Mutating a nanobody against a flavodoxin-like protein

The target is a flavodoxin-like domain-containing protein from Bacillota, or possibly one domain of it: MEHDINLNIHYTAPKEVWEKIDTVYLSMPYWAGDKNGPRWMGKDIDLWASVEPSGIQIAGTMPNDIWEGWYALLKKRLTEVLGYEIGEPEEGYDFKYFD

The starting binder is a nanobody (VHH) of 119 residues: QWQLVESGGGLVQAGGSLRLSCTASGFTVSTKIMGWYRQTAGNEREWVAFILTNGNTLYADSVKGRFTISRDNAKNTVYLQMNSLKPEDTAVYYCATIVYTRGRRSLYWGQGTPVTVSS

A model of the two together, with the target as the first chain:
């Protein structure tokens, strides 16, 4: 199953915010290292993250039954470290802008 | 020259406790994201916990509620308090910090301290 979503994290976020995001990336199951950007890999799993004007993109392939838990965990951990509710702008989650 | 030195590992009975220490030199632990990983024979290193520069913490689900990461800035030391230990917690425990080289993130490791939890 292919996935392609954007989260309400704006590319103008400062270095300190990106360092917090990195703790979440490295904490997630299937973390495969920095291979031209963050990568998560396993059997039938190949995800990457990208920084886009429309928000951080998470894209690639993952079985739906694994994705539901993995994606919920990603959003939960990002919310914990960033201090505001993380979700898709298309679902009504507003960006937080940092000076 | 950066150095991370783990200590406090050993043999403990199931249900027991250990406190691991990681003393850093060459940098200040409060300015870095610090963490613990563990490795069992034949497996990749597994993330256990992070402490962020603002003091927030993250834990793997398998250790949440039993392990606590903390730091003492005066001693430039990070701790992992491990309670209610189980045989599956047996591993070599590594202190780590995230490093950035030409914009690529990777991990800088200590030497490791072995922990054995007997049933």
């Amino acid at each position: 199953m292919e996935h392609d979503i954007n989260l309400n994290i704006h590319y103008t976020a400062p270095k300190e915010v990106w360092e917090k995001i990195d703790t979440v990336y490295l904490s997630m199951p299937y973390w495969a290292g920095d291979k031209n950007g963050p990568r998560w890999m396993g059997k039938d799993i190949d995800l990457w993250a990208s920084v886009e004007p429309s928000g951080i993109q998470i894209a690639g392939t993952m079985p739906n039954d694994i994705w539901e838990g993995w994606y919920a965990l990603l959003k939960k951990r990002l919310t914990e470290v960033l201090g505001y509710e993380i979700g898709e702008p298309e679902e009504g989650y507003d960006f937080k802008y940092f000076d | 020259q950066w150095q991370l030195v783990e200590s406090g590992g050993g043999l403990v009975q199931a249900g027991g406790s250990l406190r691991l220490s990681c003393t850093a030199s060459g940098f200040t632990v409060s300015t870095k994201i610090m963490g613990w990983y563990r490795q069992t024979a034949g497996n990749e290193r597994e993330w256990v916990a992070f402490i962020l520069t603002n003091g927030n913490t993250l834990y793997a689900d398998s250790v949440k509620g039993r392990f606590t990461i903390s730091r003492d800035n005066a001693k430039n030391t990070v701790y992992l308090q491990m309670n209610s230990l189980k045989p599956e917690d047996t591993a070599v425990y590594y202190c780590a910090t995230i490093v950035y080289t030409r914009g690529r993130r990777s991990l800088y490791w200590g030497q490791g301290t072995p922990v054995t939890v007997s049933s």

The site is mostly helical, taking in target residues from Trp18 to Ser27 and from Leu73 to Val81, along with loop residues such as Trp31, Asp34 and Pro38. At the start, the binder's Ile33 in CDR1, framework Trp47, and Phe50, Leu52 and Leu58 in CDR2 lie against the helices. CDR3 covers target Asp22 and Leu26 and reaches the loop. Numbering is sequential along each chain and follows no antibody scheme.

All structures and outcomes here are computed, and none is measured in the lab. Each mutant is made from, and compared with, the incumbent, meaning the best design so far.

What do Leu52Val and Arg104Tyr together do to binding?

Prediction: They weaken it greatly, and the starting design remains the incumbent. In CDR2, Leu52 rests on target Lys20, Thr23 and Val81, whereas the shorter valine misses Val81. In CDR3, tyrosine lies against target Asp34 just as arginine does, and binder Leu58 gains contact with target Val24. These modest changes do not readily explain so large a drop, and this mutant cannot separate the two mutations.

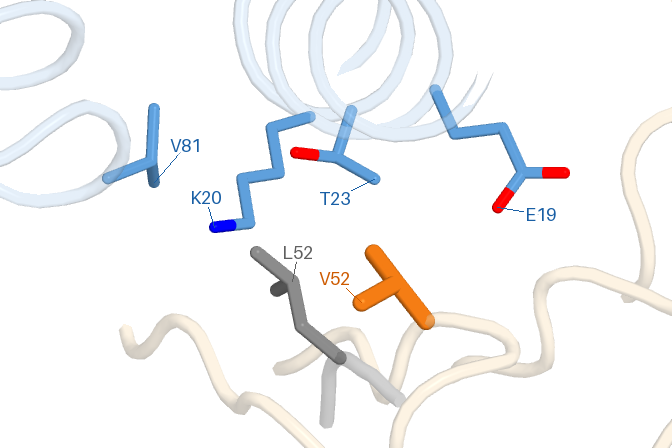
Leu52Val is shown with the old side chain in gray, the new one in orange, and target Glu19, Lys20, Thr23 and Val81 in blue. Throughout, dashed lines are the polar contacts of just the one model drawn; the text follows the consensus of the predictions, so the two can differ.

Which direction does affinity move with Leu52His and Asn56Thr?

Prediction: Upward, and both mutations are carried forward. Histidine keeps leucine's contacts with target Lys20, Thr23 and Val81, and its polar ring adds a hydrogen bond to Thr23. Also in CDR2, Asn56 has no lasting contact, while threonine grazes target Lys20 and Val81. Either mutation, or both, could be responsible.

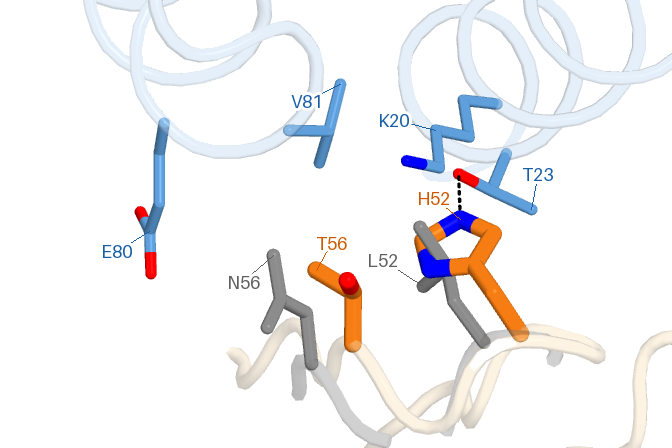
Leu52His and Asn56Thr are shown with target Lys20, Thr23, Glu80 and Val81.

True or false: relative to the incumbent, His52Glu with Ile98Lys would favor binding.

Prediction: False; the pair would strongly disfavor it and is dropped. In the incumbent, His52 hydrogen bonds to target Thr23, and Ile98 in CDR3 leans on target Leu26. The mutant cannot be placed reliably on the target, so its contacts are unknown. One plausible cost is stripping water from new charges at packed positions.

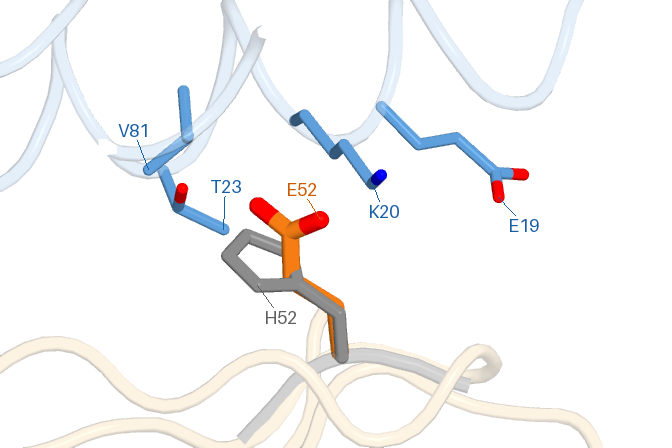
His52Glu is laid onto the earlier design's pose, beside target Glu19, Lys20, Thr23 and Val81.

What do His52Leu and Leu107Lys do to binding?

Prediction: They weaken it sharply, and neither is kept. No dependable complex emerges. Leucine at 52 is already accommodated in the starting design, so suspicion falls on Leu107Lys, which puts a charge where CDR3 makes a hydrophobic contact with target Leu26. That remains an inference, since the two come together.

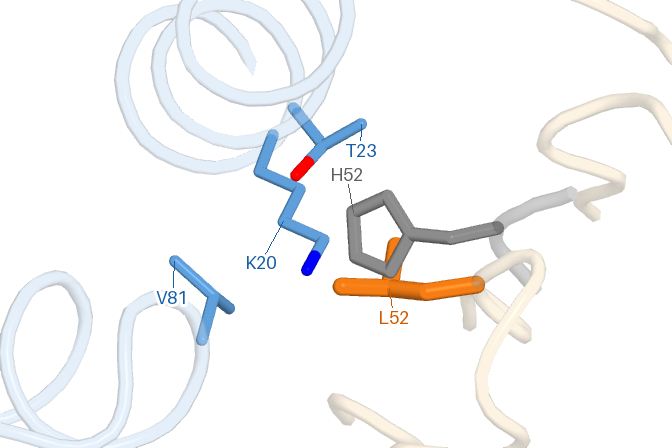
His52Leu is shown with target Lys20, Thr23 and Val81.

Which way does affinity move with Tyr100Ile and Arg105Lys?

Prediction: Steeply downward, so the incumbent stands. Both positions are in CDR3. Tyr100 lies against target Asp22 and hydrogen bonds to it, while isoleucine, with no hydroxyl, finds no stable partner. Lysine preserves Arg105's salt bridges to target Asp22 and Asp34 but gives up its packing against Leu26, Trp31 and Pro38. Keeping those charge pairs is apparently not enough to hold this part of the interface.

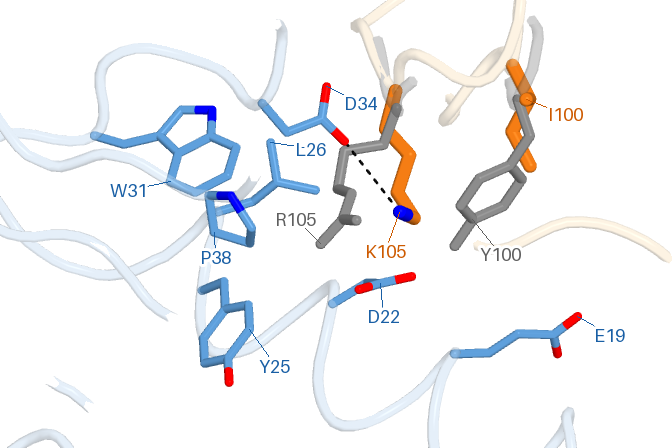
Arg105Lys and Tyr100Ile are shown with target residues including Asp22, Leu26, Trp31, Asp34 and Pro38.

True or false: Ile33Tyr would favor binding.

Prediction: False; it would disfavor binding by a wide margin and is discarded. This CDR1 position touches target Glu19 and Thr23 with either side chain. Elsewhere, binder Leu58 loses target Arg77, and binder Ile98 gains target Thr23. The contacts leave the drop largely unexplained, though a bulky ring may fit poorly this close to the helix.

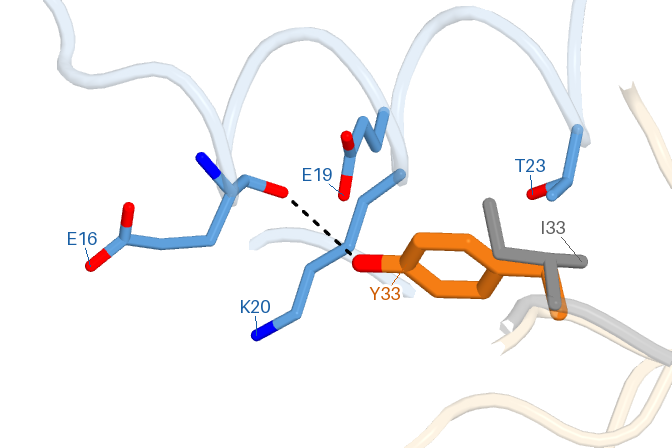
Ile33Tyr is shown with target Glu16, Glu19, Lys20 and Thr23.

What does His52Asn do to binding?

Prediction: Nothing notable; binding holds steady, and histidine stays. The smaller asparagine touches only target Lys20, giving up Val81 and Thr23, hydrogen bond included. Binder Thr56 settles against target Val81, perhaps compensating, while binder Arg105 slips off target Leu26 and Trp31. The hydrogen bond from histidine seems dispensable.

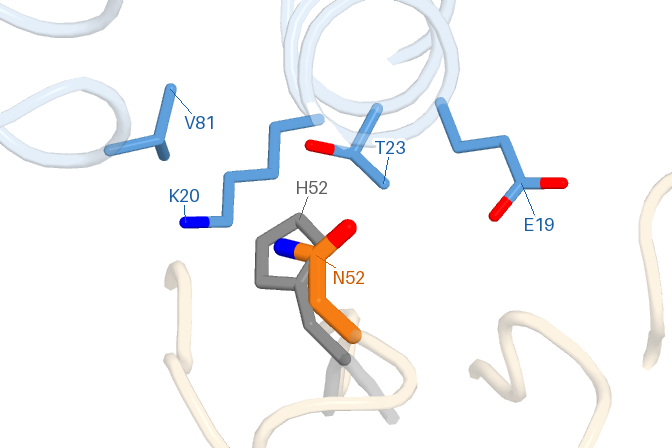
His52Asn is shown with target Glu19, Lys20, Thr23 and Val81.

Which direction does affinity take with Ile98Leu?

Prediction: Upward, and this mutant becomes the incumbent. Isoleucine in CDR3 sits against target Leu26, whereas leucine only brushes Leu26 and Asp22, so added contact does not explain the gain. Moving the side chain's branch away from the backbone may let the loop sit more comfortably.

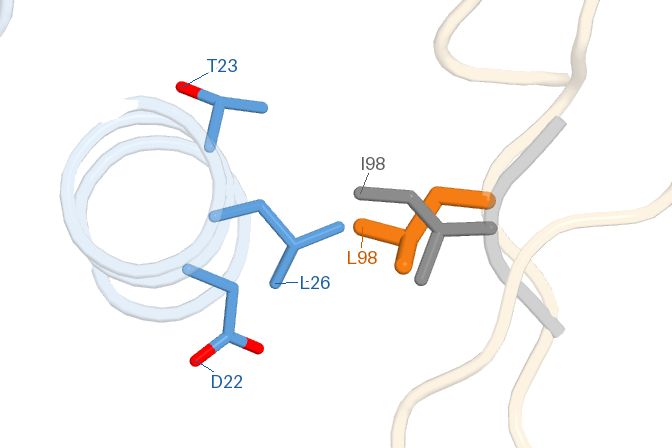
Ile98Leu is shown with target Asp22, Thr23 and Leu26.

True or false: relative to the incumbent, Leu58Arg would favor binding.

Prediction: False; it would heavily disfavor binding, and leucine stays. From CDR2, Leu58 nestles among target Val24, Arg77, Glu80 and Val81. The mutant has no trustworthy bound arrangement to inspect, but arginine seems ill suited to a patch with hydrophobic valines and a positive charge of its own.

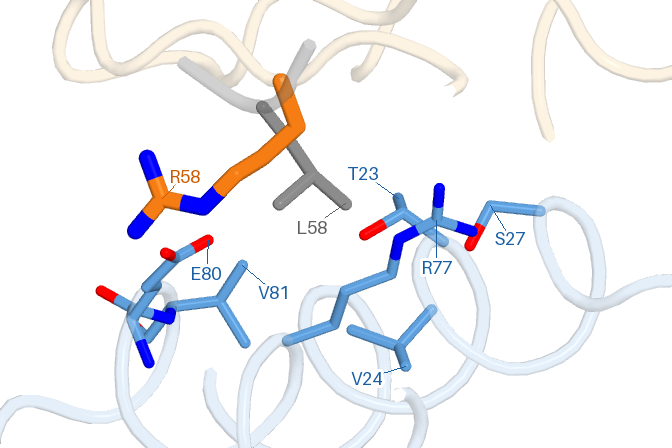
Leu58Arg is shown with target residues including Val24, Arg77, Glu80 and Val81.

What do Ile33Val and Asn54Asp do to binding?

Prediction: They strengthen it, and both join the incumbent. In CDR1, the smaller valine keeps target Thr23 and lets go of Glu19. In CDR2, Asn54 only skims target Lys20, while aspartate, similar in size but negatively charged, forms a salt bridge with it. That bridge is an appealing explanation, although its effect cannot be separated from the trimming at 33.

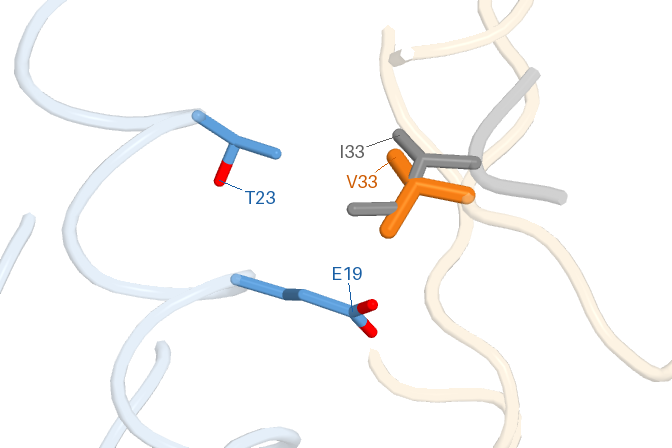
Ile33Val is shown with target Glu19 and Thr23.

Which way does affinity move when Leu58Arg is made in this new incumbent?

Prediction: Downward, and the mutation is again set aside. Leucine contacts target Val24, Arg77 and Val81, but arginine retains only Val81. Binder Phe50 and Arg105 both lose target Leu26, and binder His52 loses its hydrogen bond. New contacts appear, including a salt bridge from binder Asp61 to target Lys76 and a hydrogen bond from binder Tyr37 to the backbone of target Leu26. They apparently fail to repay the lost packing.

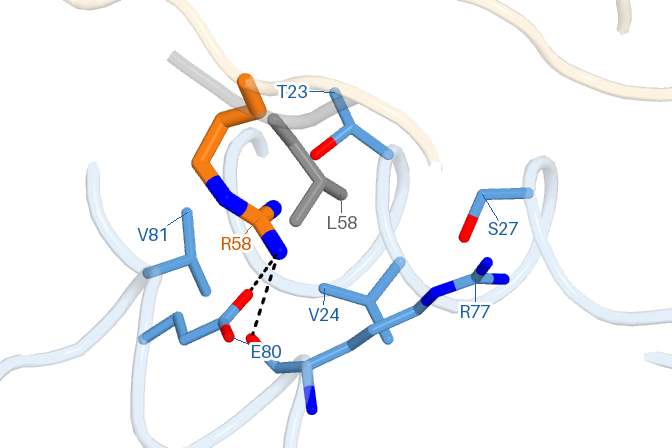
Leu58Arg is shown with target Thr23, Val24, Ser27, Arg77, Glu80 and Val81.

True or false: Thr56Asp would favor binding.

Prediction: False; binding would be essentially unaffected, so threonine remains. Its glancing contacts with target Lys20, Glu80 and Val81 give way to a salt bridge with Lys20, while binder Arg105 loses some packing. Because binder Asp54 already pairs with that lysine, another acid may have little to add.

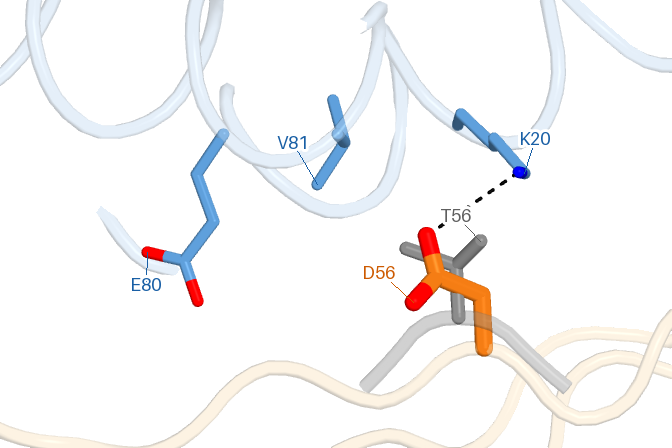
Thr56Asp is shown with target Lys20, Glu80 and Val81.

What do Thr53Leu and Arg105Met do to binding?

Prediction: Nothing notable, and neither is adopted. In CDR2, position 53 goes from no regular contact to a light touch on target Glu19. Methionine forfeits Arg105's salt bridges, yet still lies along target Asp22, Leu26, Trp31 and Asp34 and keeps the backbone hydrogen bond to Asp34. Binder Arg104 picks up target Lys35 and Asn36. A long side chain that packs well may matter more than charge at 105, though the other changes could mask a cost.

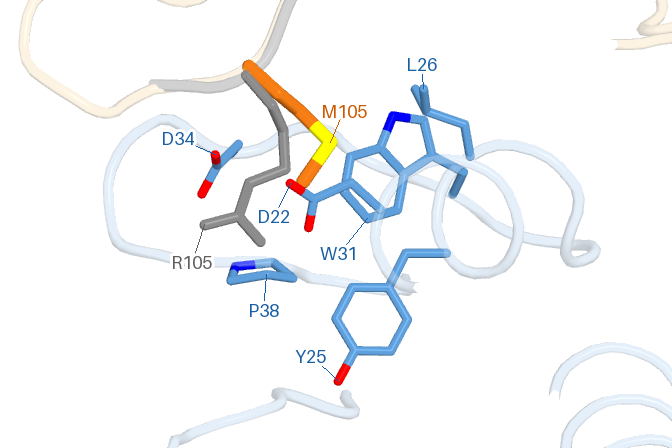
Arg105Met is shown with target Asp22, Tyr25, Leu26, Trp31, Asp34 and Pro38.

Which direction does affinity move with Arg105His?

Prediction: Far downward, and arginine is retained. Histidine hydrogen bonds to target Asp22 and keeps the backbone bond to Asp34, but loses the salt bridges and the packing against Leu26, Trp31, Asp34 and Pro38. Binder Tyr100 also comes away from target Glu19 and Asp22. The short ring probably cannot span this surface, and the disturbance seems to spread through CDR3.

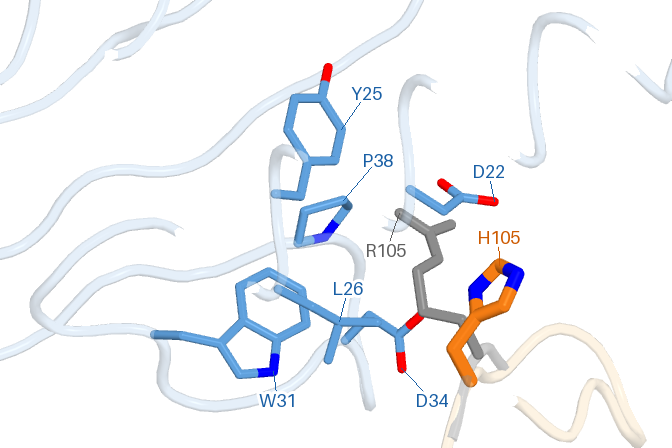
Arg105His is shown with target Asp22, Tyr25, Leu26, Trp31, Asp34 and Pro38.

True or false: His52Leu on its own would favor binding.

Prediction: False; binding would be about the same, and histidine stays. Leucine covers the same target residues, Lys20, Thr23 and Val81, without the hydrogen bond. This strengthens the case against Leu107Lys in the earlier pair. It also cautions against crediting histidine alone for the gain from Leu52His with Asn56Thr, although the surrounding sequence now differs.

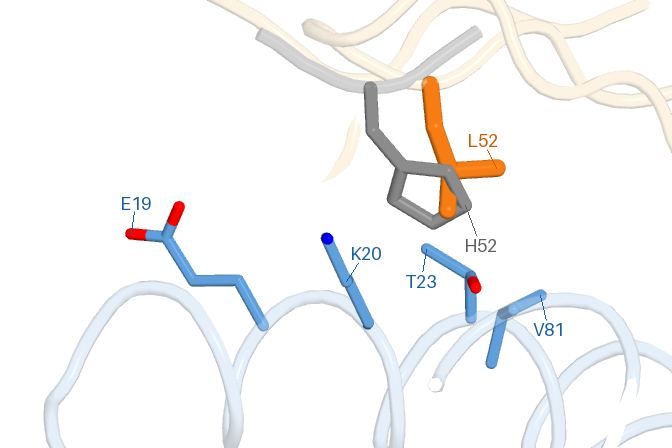
His52Leu is shown with target Glu19, Lys20, Thr23 and Val81.

What does Arg104Tyr alone do to binding?

Prediction: Very little, and the incumbent is unchanged. Either side chain rests against target Asp34, and binder Tyr100 loses its contact with target Glu19. This tolerance points to Leu52Val as the likelier cause of the first mutant's drop, though the two tests use different backgrounds.

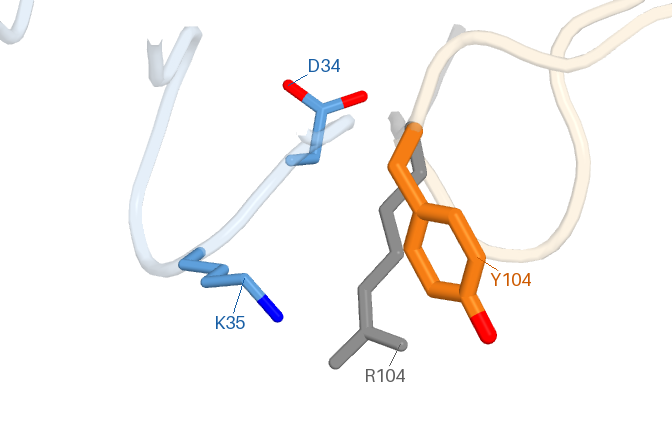
Arg104Tyr is shown with target Asp34 and Lys35.

The best design overall carries Ile33Val, Leu52His, Asn54Asp, Asn56Thr and Ile98Leu. It is predicted to bind far better than the start, and its interface is modelled with confidence.

Its sequence is: QWQLVESGGGLVQAGGSLRLSCTASGFTVSTKVMGWYRQTAGNEREWVAFIHTDGTTLYADSVKGRFTISRDNAKNTVYLQMNSLKPEDTAVYYCATLVYTRGRRSLYWGQGTPVTVSS

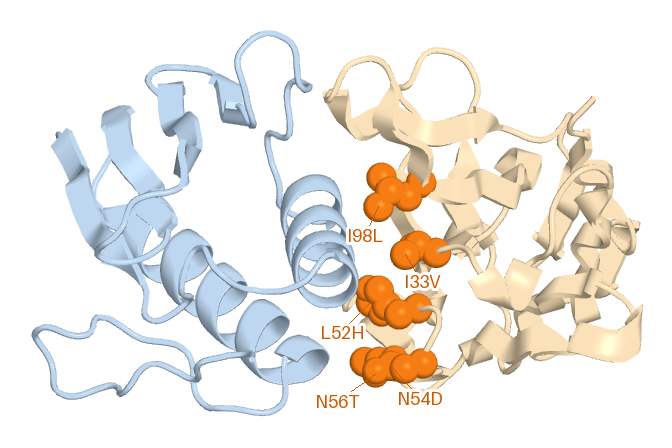
The final complex is shown with the target in pale blue, the binder in pale orange, and the side chains that differ from the start as orange spheres.

For this target, the predictions favor a binder that covers the helices with hydrophobic side chains. Binder Leu58 meets target Val24, Arg77 and Val81, while binder Phe50 and Leu107 cover target Leu26, and binder Trp47 lies on target Ser27 and Arg77. The roles of Trp47 and Phe50 rest on contacts alone, as neither is mutated. Leucine is preferred to isoleucine at binder position 98, and a compact aliphatic residue suits 33. Position 52 accepts histidine, leucine or asparagine.

Around that core, the favored design has an acid at 54 facing target Lys20, a tyrosine at 100 hydrogen bonding to target Asp22, and a long side chain at 105, arginine or possibly methionine, reaching toward target Trp31 and Asp34. A further acid at 56 brings no predicted benefit, nor does tyrosine at 104. The predictions advise against arginine at 58, tyrosine at 33 and histidine at 105. Less certainly, because they occur only in pairs, they also disfavor lysine at 98 or 107, valine or glutamate at 52, and Tyr100Ile with Arg105Lys.